Biochemist: The target is a DUF4145 domain-containing protein from Micromonospora.

Target sequence: MVVPPDNPDDPNYPDFEYTLLCCTNCREASLQVREHWVFDTPNEIPKFVYPARRQLSTDVPAELRREFEEARTCFEAKAYTATVVMVRRTLEGIGVDNDINDRPLARQIERMKTEGLIDNSIAEWADSLRALGNQGAHFTGRQVSREDANDALDFAEALLDHIYVYKKRFEEFRKRNEAKPASPPVRS

Starting minibinder: SDREFRRQFILNAFPLRSYAPEASDEGIERAARELAREAPGLSEDEYFARLAELVDELEREARRAQ

Computed backbone of the complex, before any changes:
């Protein structure tokens, strides 16, 4: 007997064996309905958890979280060109949120680098995403692959986490655990 | 198949590149891969301790390559 996971996209998501197990555990009459979908109440049967994709931390500003979630929605709808365009909008939003409003986006990315918001390696990746998003924003036919869109999403998520969540937390962690022989006393 | 691992790999490469800027691309790739395998079972503090260890290793490797 296989107990399926709670992820609806998993190929093992509910089959007759999972349904029967839940019915057997839930009530005395559940066996009579093994061939039907049976949920006595949501509170008696563990709800089928539809594992959501990983949620962005609430430390990421709400407007940026919404922009990124729209990019995910586009990706799930297989709108890969739209996905990379929405990722480009998310990059612009990061700059705006940090009071960096340069145009075009290429200059905005460069200023984010020179102001220390991102480093060289991150800036090179952001510039590659800008170029991909520009390609998707022009009518040139469909050239954005699923893999390119997926990479764009992964980059955007990692960048948001880096800037808004982990950079500060990691710096605080290092200060708490530092022996203090070589670390500069720079605050913030 | 490998999508979740690849996503974790990218997510971990960012901080490694940021804190070990002199590290080689091969070193970053190796460290990011190791951290991606370990991270799902770690608390935040355990993750940061592991990240700090990898940064230190990468910095030492970079100094030896000079």
């Amino acid at each position: 007997m296989v107990v399926p996971p709670d992820n609806p996209d998993d190929p093992n998501y509910p089959d007759f064996e999972y349904t029967l197990l839940c019915c057997t555990n839930c009530r005395e009459a559940s066996l009579q309905v093994r061939e039907h979908w049976v949920f006595d109440t949501p509170n008696e049967i563990p709800k089928f958890v539809y594992p959501a994709r990983r949620q962005l931390s609430t430390d990421v500003p709400a407007e940026l979280r919404r922009e990124f979630e729209e990019a995910r929605t586009c990706f799930e709808a297989k709108a890969y060109t739209a996905t990379v365009v929405m990722v480009r909008r998310t990059l612009e939003g990061i700059g705006v949120d940090n009071d960096i409003n340069d145009r075009p986006l290429a200059r905005q990315i460069e200023r984010m680098k020179t102001e220390g918001l991102i480093d060289n390696s991150i800036a090179e990746w952001a510039d590659s995403l800008r170029a991909l998003g520009n390609q998707g924003a022009h009518f040139t036919g469909r050239q954005v692959s699923r893999e390119d869109a997926n990479d764009a999403l992964d980059f955007a998520e990692a960048l948001l986490d880096h800037i808004y969540v982990y950079k500060k937390r990691f710096e605080e962690f290092r200060k708490r655990n530092e022996a203090k022989p070589a670390s500069p006393p720079v605050r913030s | 198949s490998d999508r979740e691992f690849r996503r974790q790999f990218i997510l971990n490469a960012f901080p490694l590149r940021s804190y070990a800027p002199e590290a080689s691309d091969e070193g970053i790739e190796r460290a990011a891969r190791e951290l991606a395998r370990e991270a799902p079972g770690l608390s935040e503090d355990e993750y940061f301790a592991r990240l700090a260890e990898l940064v230190d290793e990468l910095e030492r490797e970079a100094r030896r390559a000079q």

Structural biologist: All structures and outcomes here are predicted by a model, and no binding has been measured.

Biochemist: What does Phe48Glu do in the binder's third helix?

Structural biologist: It ranks far worse than the starting design, our reference. Phe48 rests against the target's Tyr166, Arg169, Phe170 and Phe173, whereas the mutant cannot be placed reliably. This largely aromatic patch probably resists burying a charge.

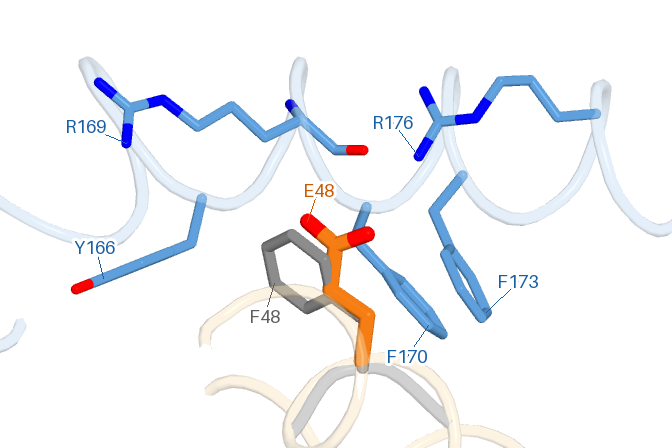
Phe48Glu, with the old side chain in gray, the new in orange, and target residues including Tyr166, Phe170 and Phe173 in blue. Here and below, any dashes link polar atoms that lie close in one sampled model; the text goes by what most predictions agree on, which may be fewer bonds.

Biochemist: And Ser18Lys, in the first helix?

Structural biologist: Predicted binding is far weaker. Ser18 only grazes the target's Asp119 and His162, and lysine leaves the binding mode uncertain. A long, positive side chain may sit badly near the target's Lys167.

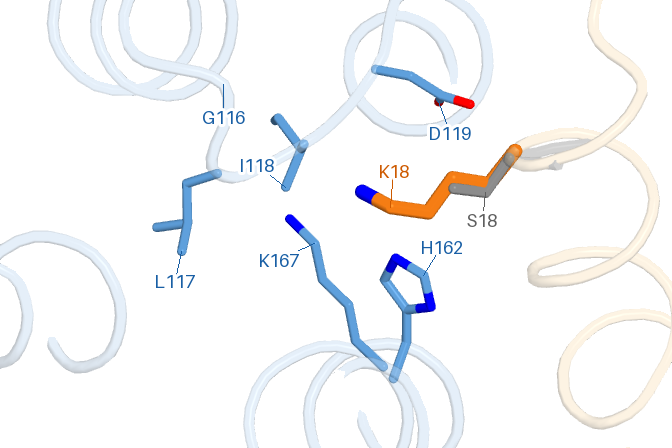
Ser18Lys overlaid on the reference pose, beside target Asp119, His162 and Lys167.

Biochemist: How do Arg7Leu, Ile10Leu and Glu44Asp fare together?

Structural biologist: That mutant ranks worse. In the reference, Arg7 pairs with target Glu157, Ile10 lies against target Trp125 and Asp154, and Glu44 in the third helix pairs with target Arg169. No dependable complex emerges, and the effects of removing a charge, moving a branch and shortening an acid cannot be separated.

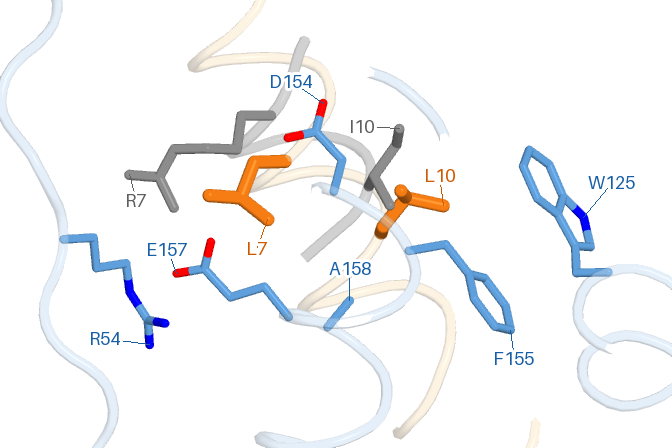
Arg7Leu and Ile10Leu near target Arg54, Trp125, Asp154 and Glu157.

Biochemist: What about reversing a first-helix charge with Arg6Glu?

Structural biologist: The ranking is about the same, so Arg6 stays. Its salt bridge to target Asp151 disappears, and the binder shifts, setting Glu6 against target Trp125. The binder's Arg3 now pairs with Asp151, which may compensate.

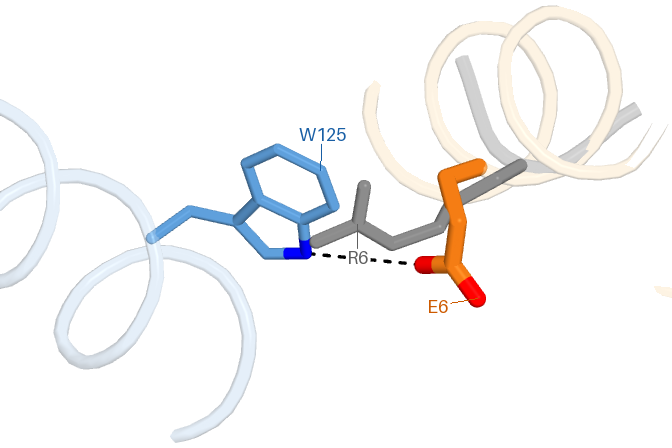
Arg6Glu in the mutant's pose, beside target Trp125.

Biochemist: What happens with Phe48Asp?

Structural biologist: It is computed to be highly unfavorable. As with glutamate, no clear docking remains, presumably because a carboxylate is costly to strip of water and cannot replace the ring's nonpolar contacts.

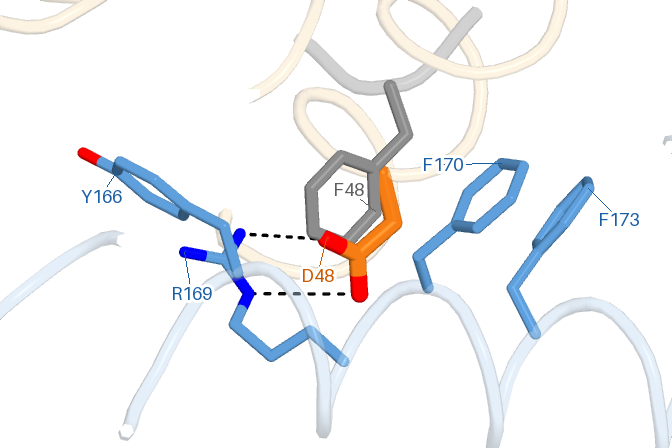
Phe48Asp among target Tyr166, Arg169, Phe170 and Phe173.

Biochemist: And Phe48Leu?

Structural biologist: By the model, this mutant is less likely to bind, and its placement is uncertain. The setback is smaller than with either acid. Leucine keeps the hydrophobic character, but in this reference the ring's larger surface may be needed to hold the interface together.

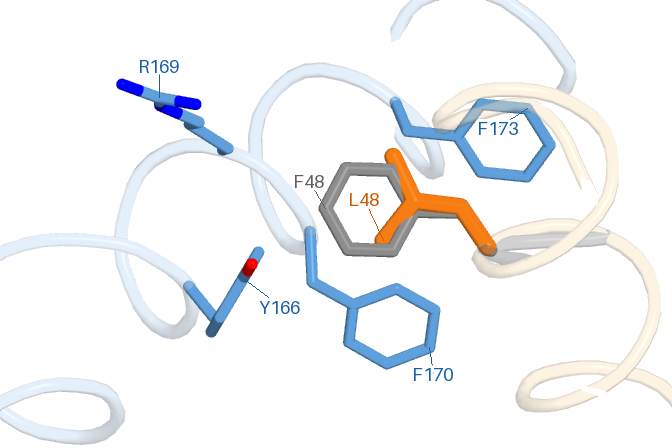
Phe48Leu overlaid on the reference pose, with target Tyr166, Arg169, Phe170 and Phe173.

Biochemist: What does Arg3Pro do at the start of the first helix?

Structural biologist: Predicted binding is essentially unchanged, and the substitution is not kept. Arg3 hydrogen-bonds to target Asn150 but lies near the like-charged target Arg146. Proline makes no lasting contact, so losing both attraction and repulsion may even out. The binder also shifts, bringing its Ser18 to target His162 and its Asp45 to target Phe173.

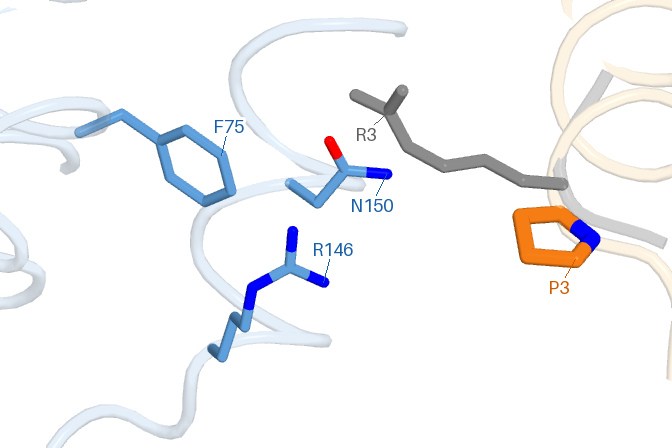
Arg3Pro near target Phe75, Arg146 and Asn150.

Biochemist: How about Arg6Asn, Ile10Val and Phe48Thr in one mutant?

Structural biologist: It ranks far worse, with no trustworthy pose. It removes the charge that pairs with target Asp151, trims the side chain beside target Trp125, and offers the aromatic patch a small polar residue. Threonine is a plausible culprit, but its effect is not isolated.

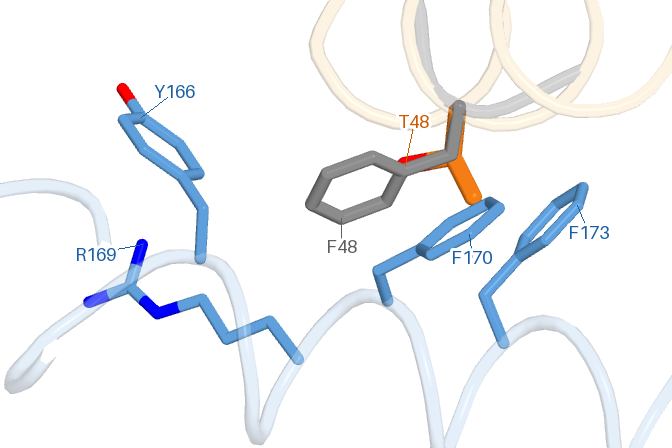
Phe48Thr overlaid on the reference pose, facing target Tyr166, Arg169, Phe170 and Phe173.

Biochemist: What comes of Arg3Asn?

Structural biologist: It ranks better and becomes the reference. Asn3 gives up the hydrogen bond to target Asn150 and only brushes target Arg146, while the binder's Ser18 gains a hydrogen bond to target His162. Relief of repulsion may contribute, but proline also removes the charge without benefit, so the contacts do not fully explain the gain.

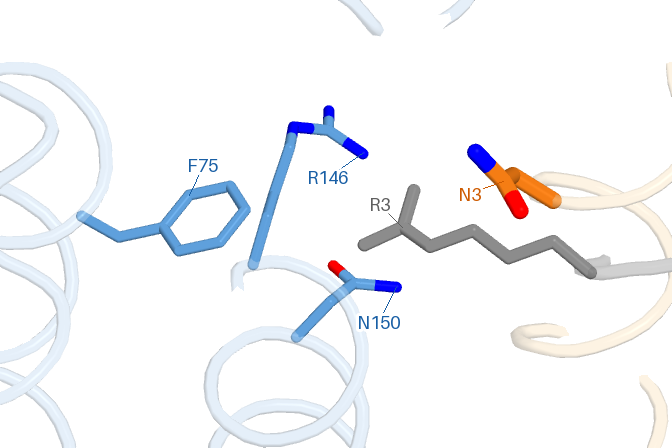
Arg3Asn beside target Phe75, Arg146 and Asn150.

Biochemist: And Pro15Leu, further along that helix?

Structural biologist: Predicted binding is far stronger, and Leu15 is carried forward. Proline scarcely reaches target His162, whereas leucine settles against target Tyr166 and Lys167. Added nonpolar contact probably helps, as may restoring a backbone amide hydrogen to the helix. Other contacts rearrange: binder Asn3 hydrogen-bonds to target Asn150, and binder Ile10 takes over from Leu11 against target Ala158.

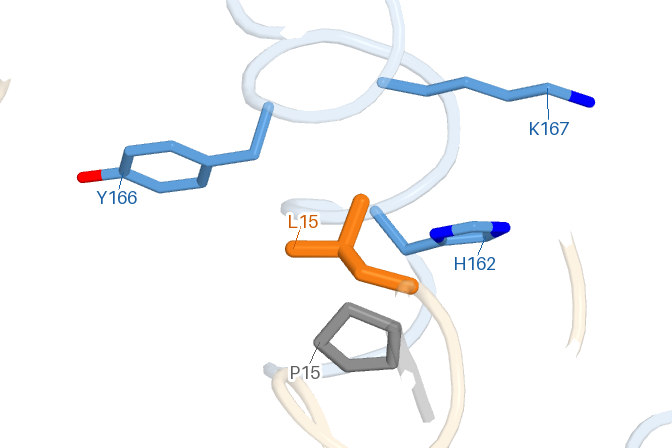
Pro15Leu with target His162, Tyr166 and Lys167.

Biochemist: What does Phe48Leu do in this reference?

Structural biologist: Here it is computed to be favorable, and it is kept. Leu48 retains contact with target Arg169, Phe170 and Phe173 but leaves Tyr166, which the binder's Tyr47 now meets. Binder Ala49 also reaches target Phe173. The same substitution ranks worse in the starting design, so context matters. Perhaps, with Leu15 supporting the interface, a smaller side chain lets the third helix settle differently.

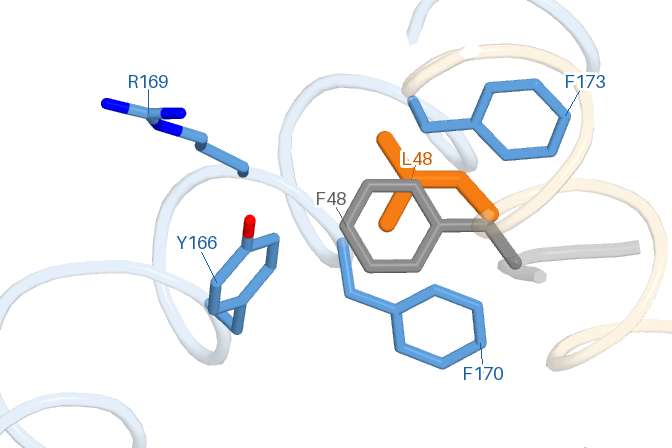
Phe48Leu among target Tyr166, Arg169, Phe170 and Phe173.

Biochemist: What about the reversion Asn3Arg?

Structural biologist: It ranks about level, so Asn3 stays. Either residue hydrogen-bonds to target Asn150. Arginine again approaches target Arg146 but adds a salt bridge to target Asp154, which may offset the repulsion.

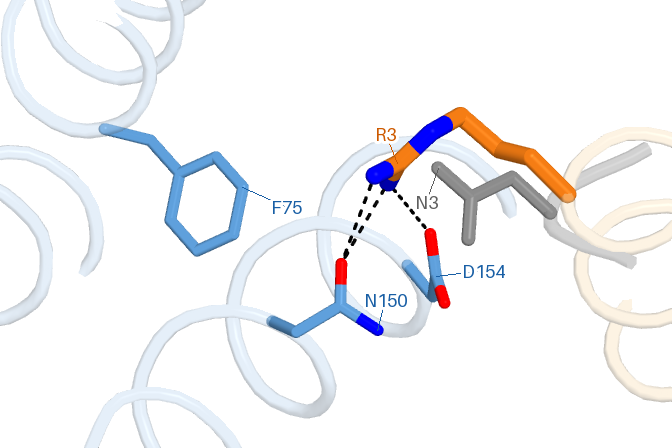
Asn3Arg in the mutant's pose, with target Phe75, Asn150 and Asp154.

Biochemist: How does the combination of Ser18His, Tyr19Phe and Ala49Gly fare?

Structural biologist: This mutant is more likely to bind, by the model, and becomes the reference. His18 lies against target His162 and Lys167, where serine only skims His162. Phe19 loses tyrosine's hydrogen bond to target Glu171, but stays against that residue and Phe170 and adds Lys167. In the third helix, Gly49 gives up most of alanine's contact with target Phe173. Closer packing by the first helix may explain the gain, though no single substitution can be credited.

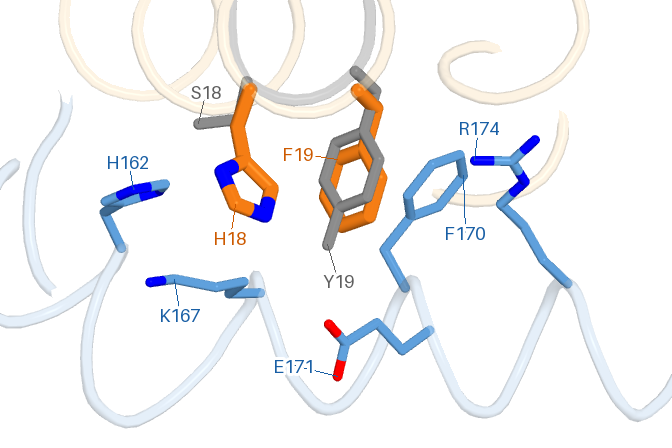
Tyr19Phe and Ser18His beside target His162, Lys167, Phe170 and Glu171.

Biochemist: And Arg7Asn, Ile10Glu and Arg17Tyr, all in the first helix?

Structural biologist: Predicted binding is much weaker, with no well-defined complex. In the reference, Arg7 pairs with target Asp161, Ile10 nestles against target Asp154, Phe155 and Ala158, and Arg17 hydrogen-bonds to target Ser121 beside Asp119. Removing positive charges and adding an acid probably suits this acidic surface poorly, but each substitution's share is unknown.

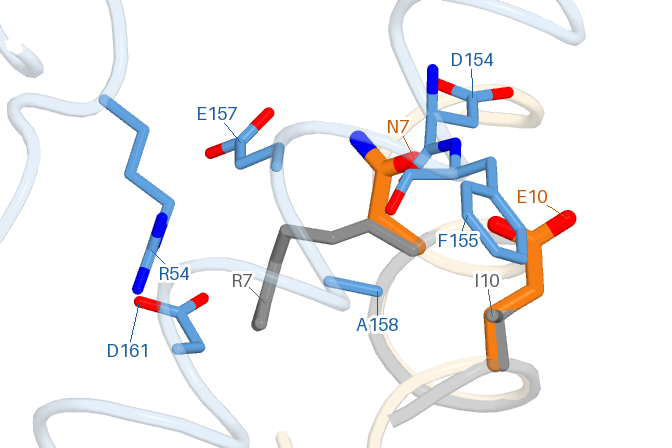
Arg7Asn and Ile10Glu overlaid on the reference pose, near target Asp154, Phe155, Glu157 and Asp161.

Biochemist: What does Glu44Lys do in the third helix?

Structural biologist: It ranks far worse, so Glu44 stays. Glutamate touches target Tyr166 and forms a salt bridge with target Arg169, whereas lysine confronts that arginine with a like charge. The neighboring bridge from binder Asp45 to target Arg176 is lost too, suggesting that charge pairing helps position this helix.

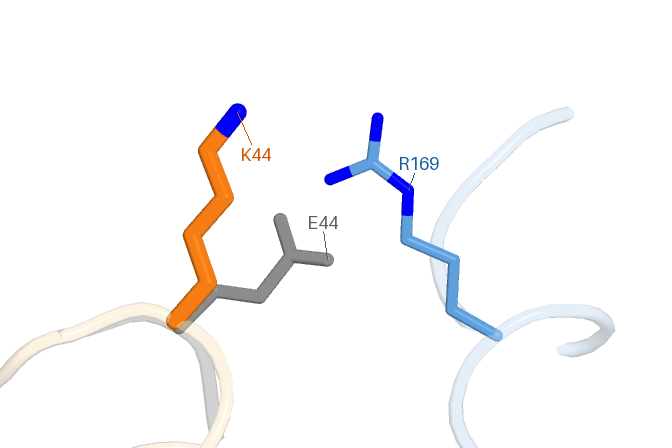
Glu44Lys in the mutant's pose, beside target Arg169.

Biochemist: Which design comes out best overall?

Structural biologist: The one carrying Arg3Asn, Pro15Leu, Ser18His, Tyr19Phe, Phe48Leu and Ala49Gly. It ranks far better than the start, and its interface is predicted with confidence.

Its sequence: SDNEFRRQFILNAFLLRHFAPEASDEGIERAARELAREAPGLSEDEYLGRLAELVDELEREARRAQ

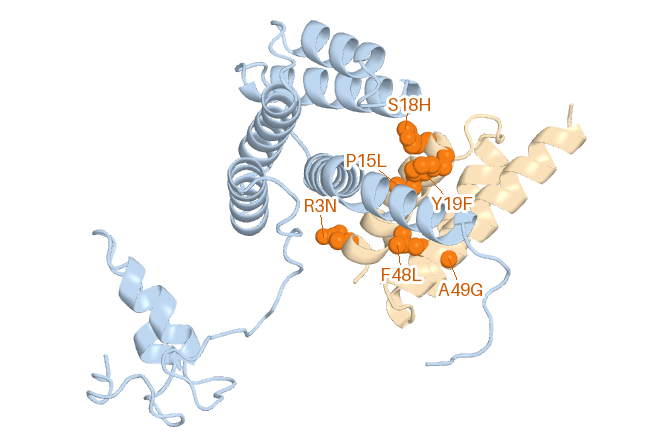
The whole final complex, with the target in pale blue, the binder in pale orange and side chains that differ from the start as orange spheres.

Biochemist: So what does this target want from a binder?

Structural biologist: The predictions favor a hydrophobic center flanked by matching charges. On the binder's first helix, Ile10 and Phe14 cover the target around Phe155 and Ala158, while Leu11 and Leu15 reach target Tyr166. Leucine in place of proline at 15 gives the clearest single gain. Rings at binder positions 18 and 19 fit beside target His162, Lys167 and Phe170, although their support comes from a combined mutant. On the third helix, Tyr47 meets target Tyr166, and Leu48, Leu51, Ala52 and Val55 gather around target Phe170. Position 48 favors a sizeable hydrophobic residue, with the choice of leucine or phenylalanine depending on the rest of the binder.

At the edges, the best design pairs its Arg6 and Arg7 with the target's Asp151, Asp154 and Asp161, and its Glu44 and Asp45 with the target's Arg169 and Arg176. Binder positions 3 and 6 appear fairly tolerant. The predictions argue against acids at 48, lysine at 18 or 44, and removing the arginines at 7 and 17 while making position 10 acidic.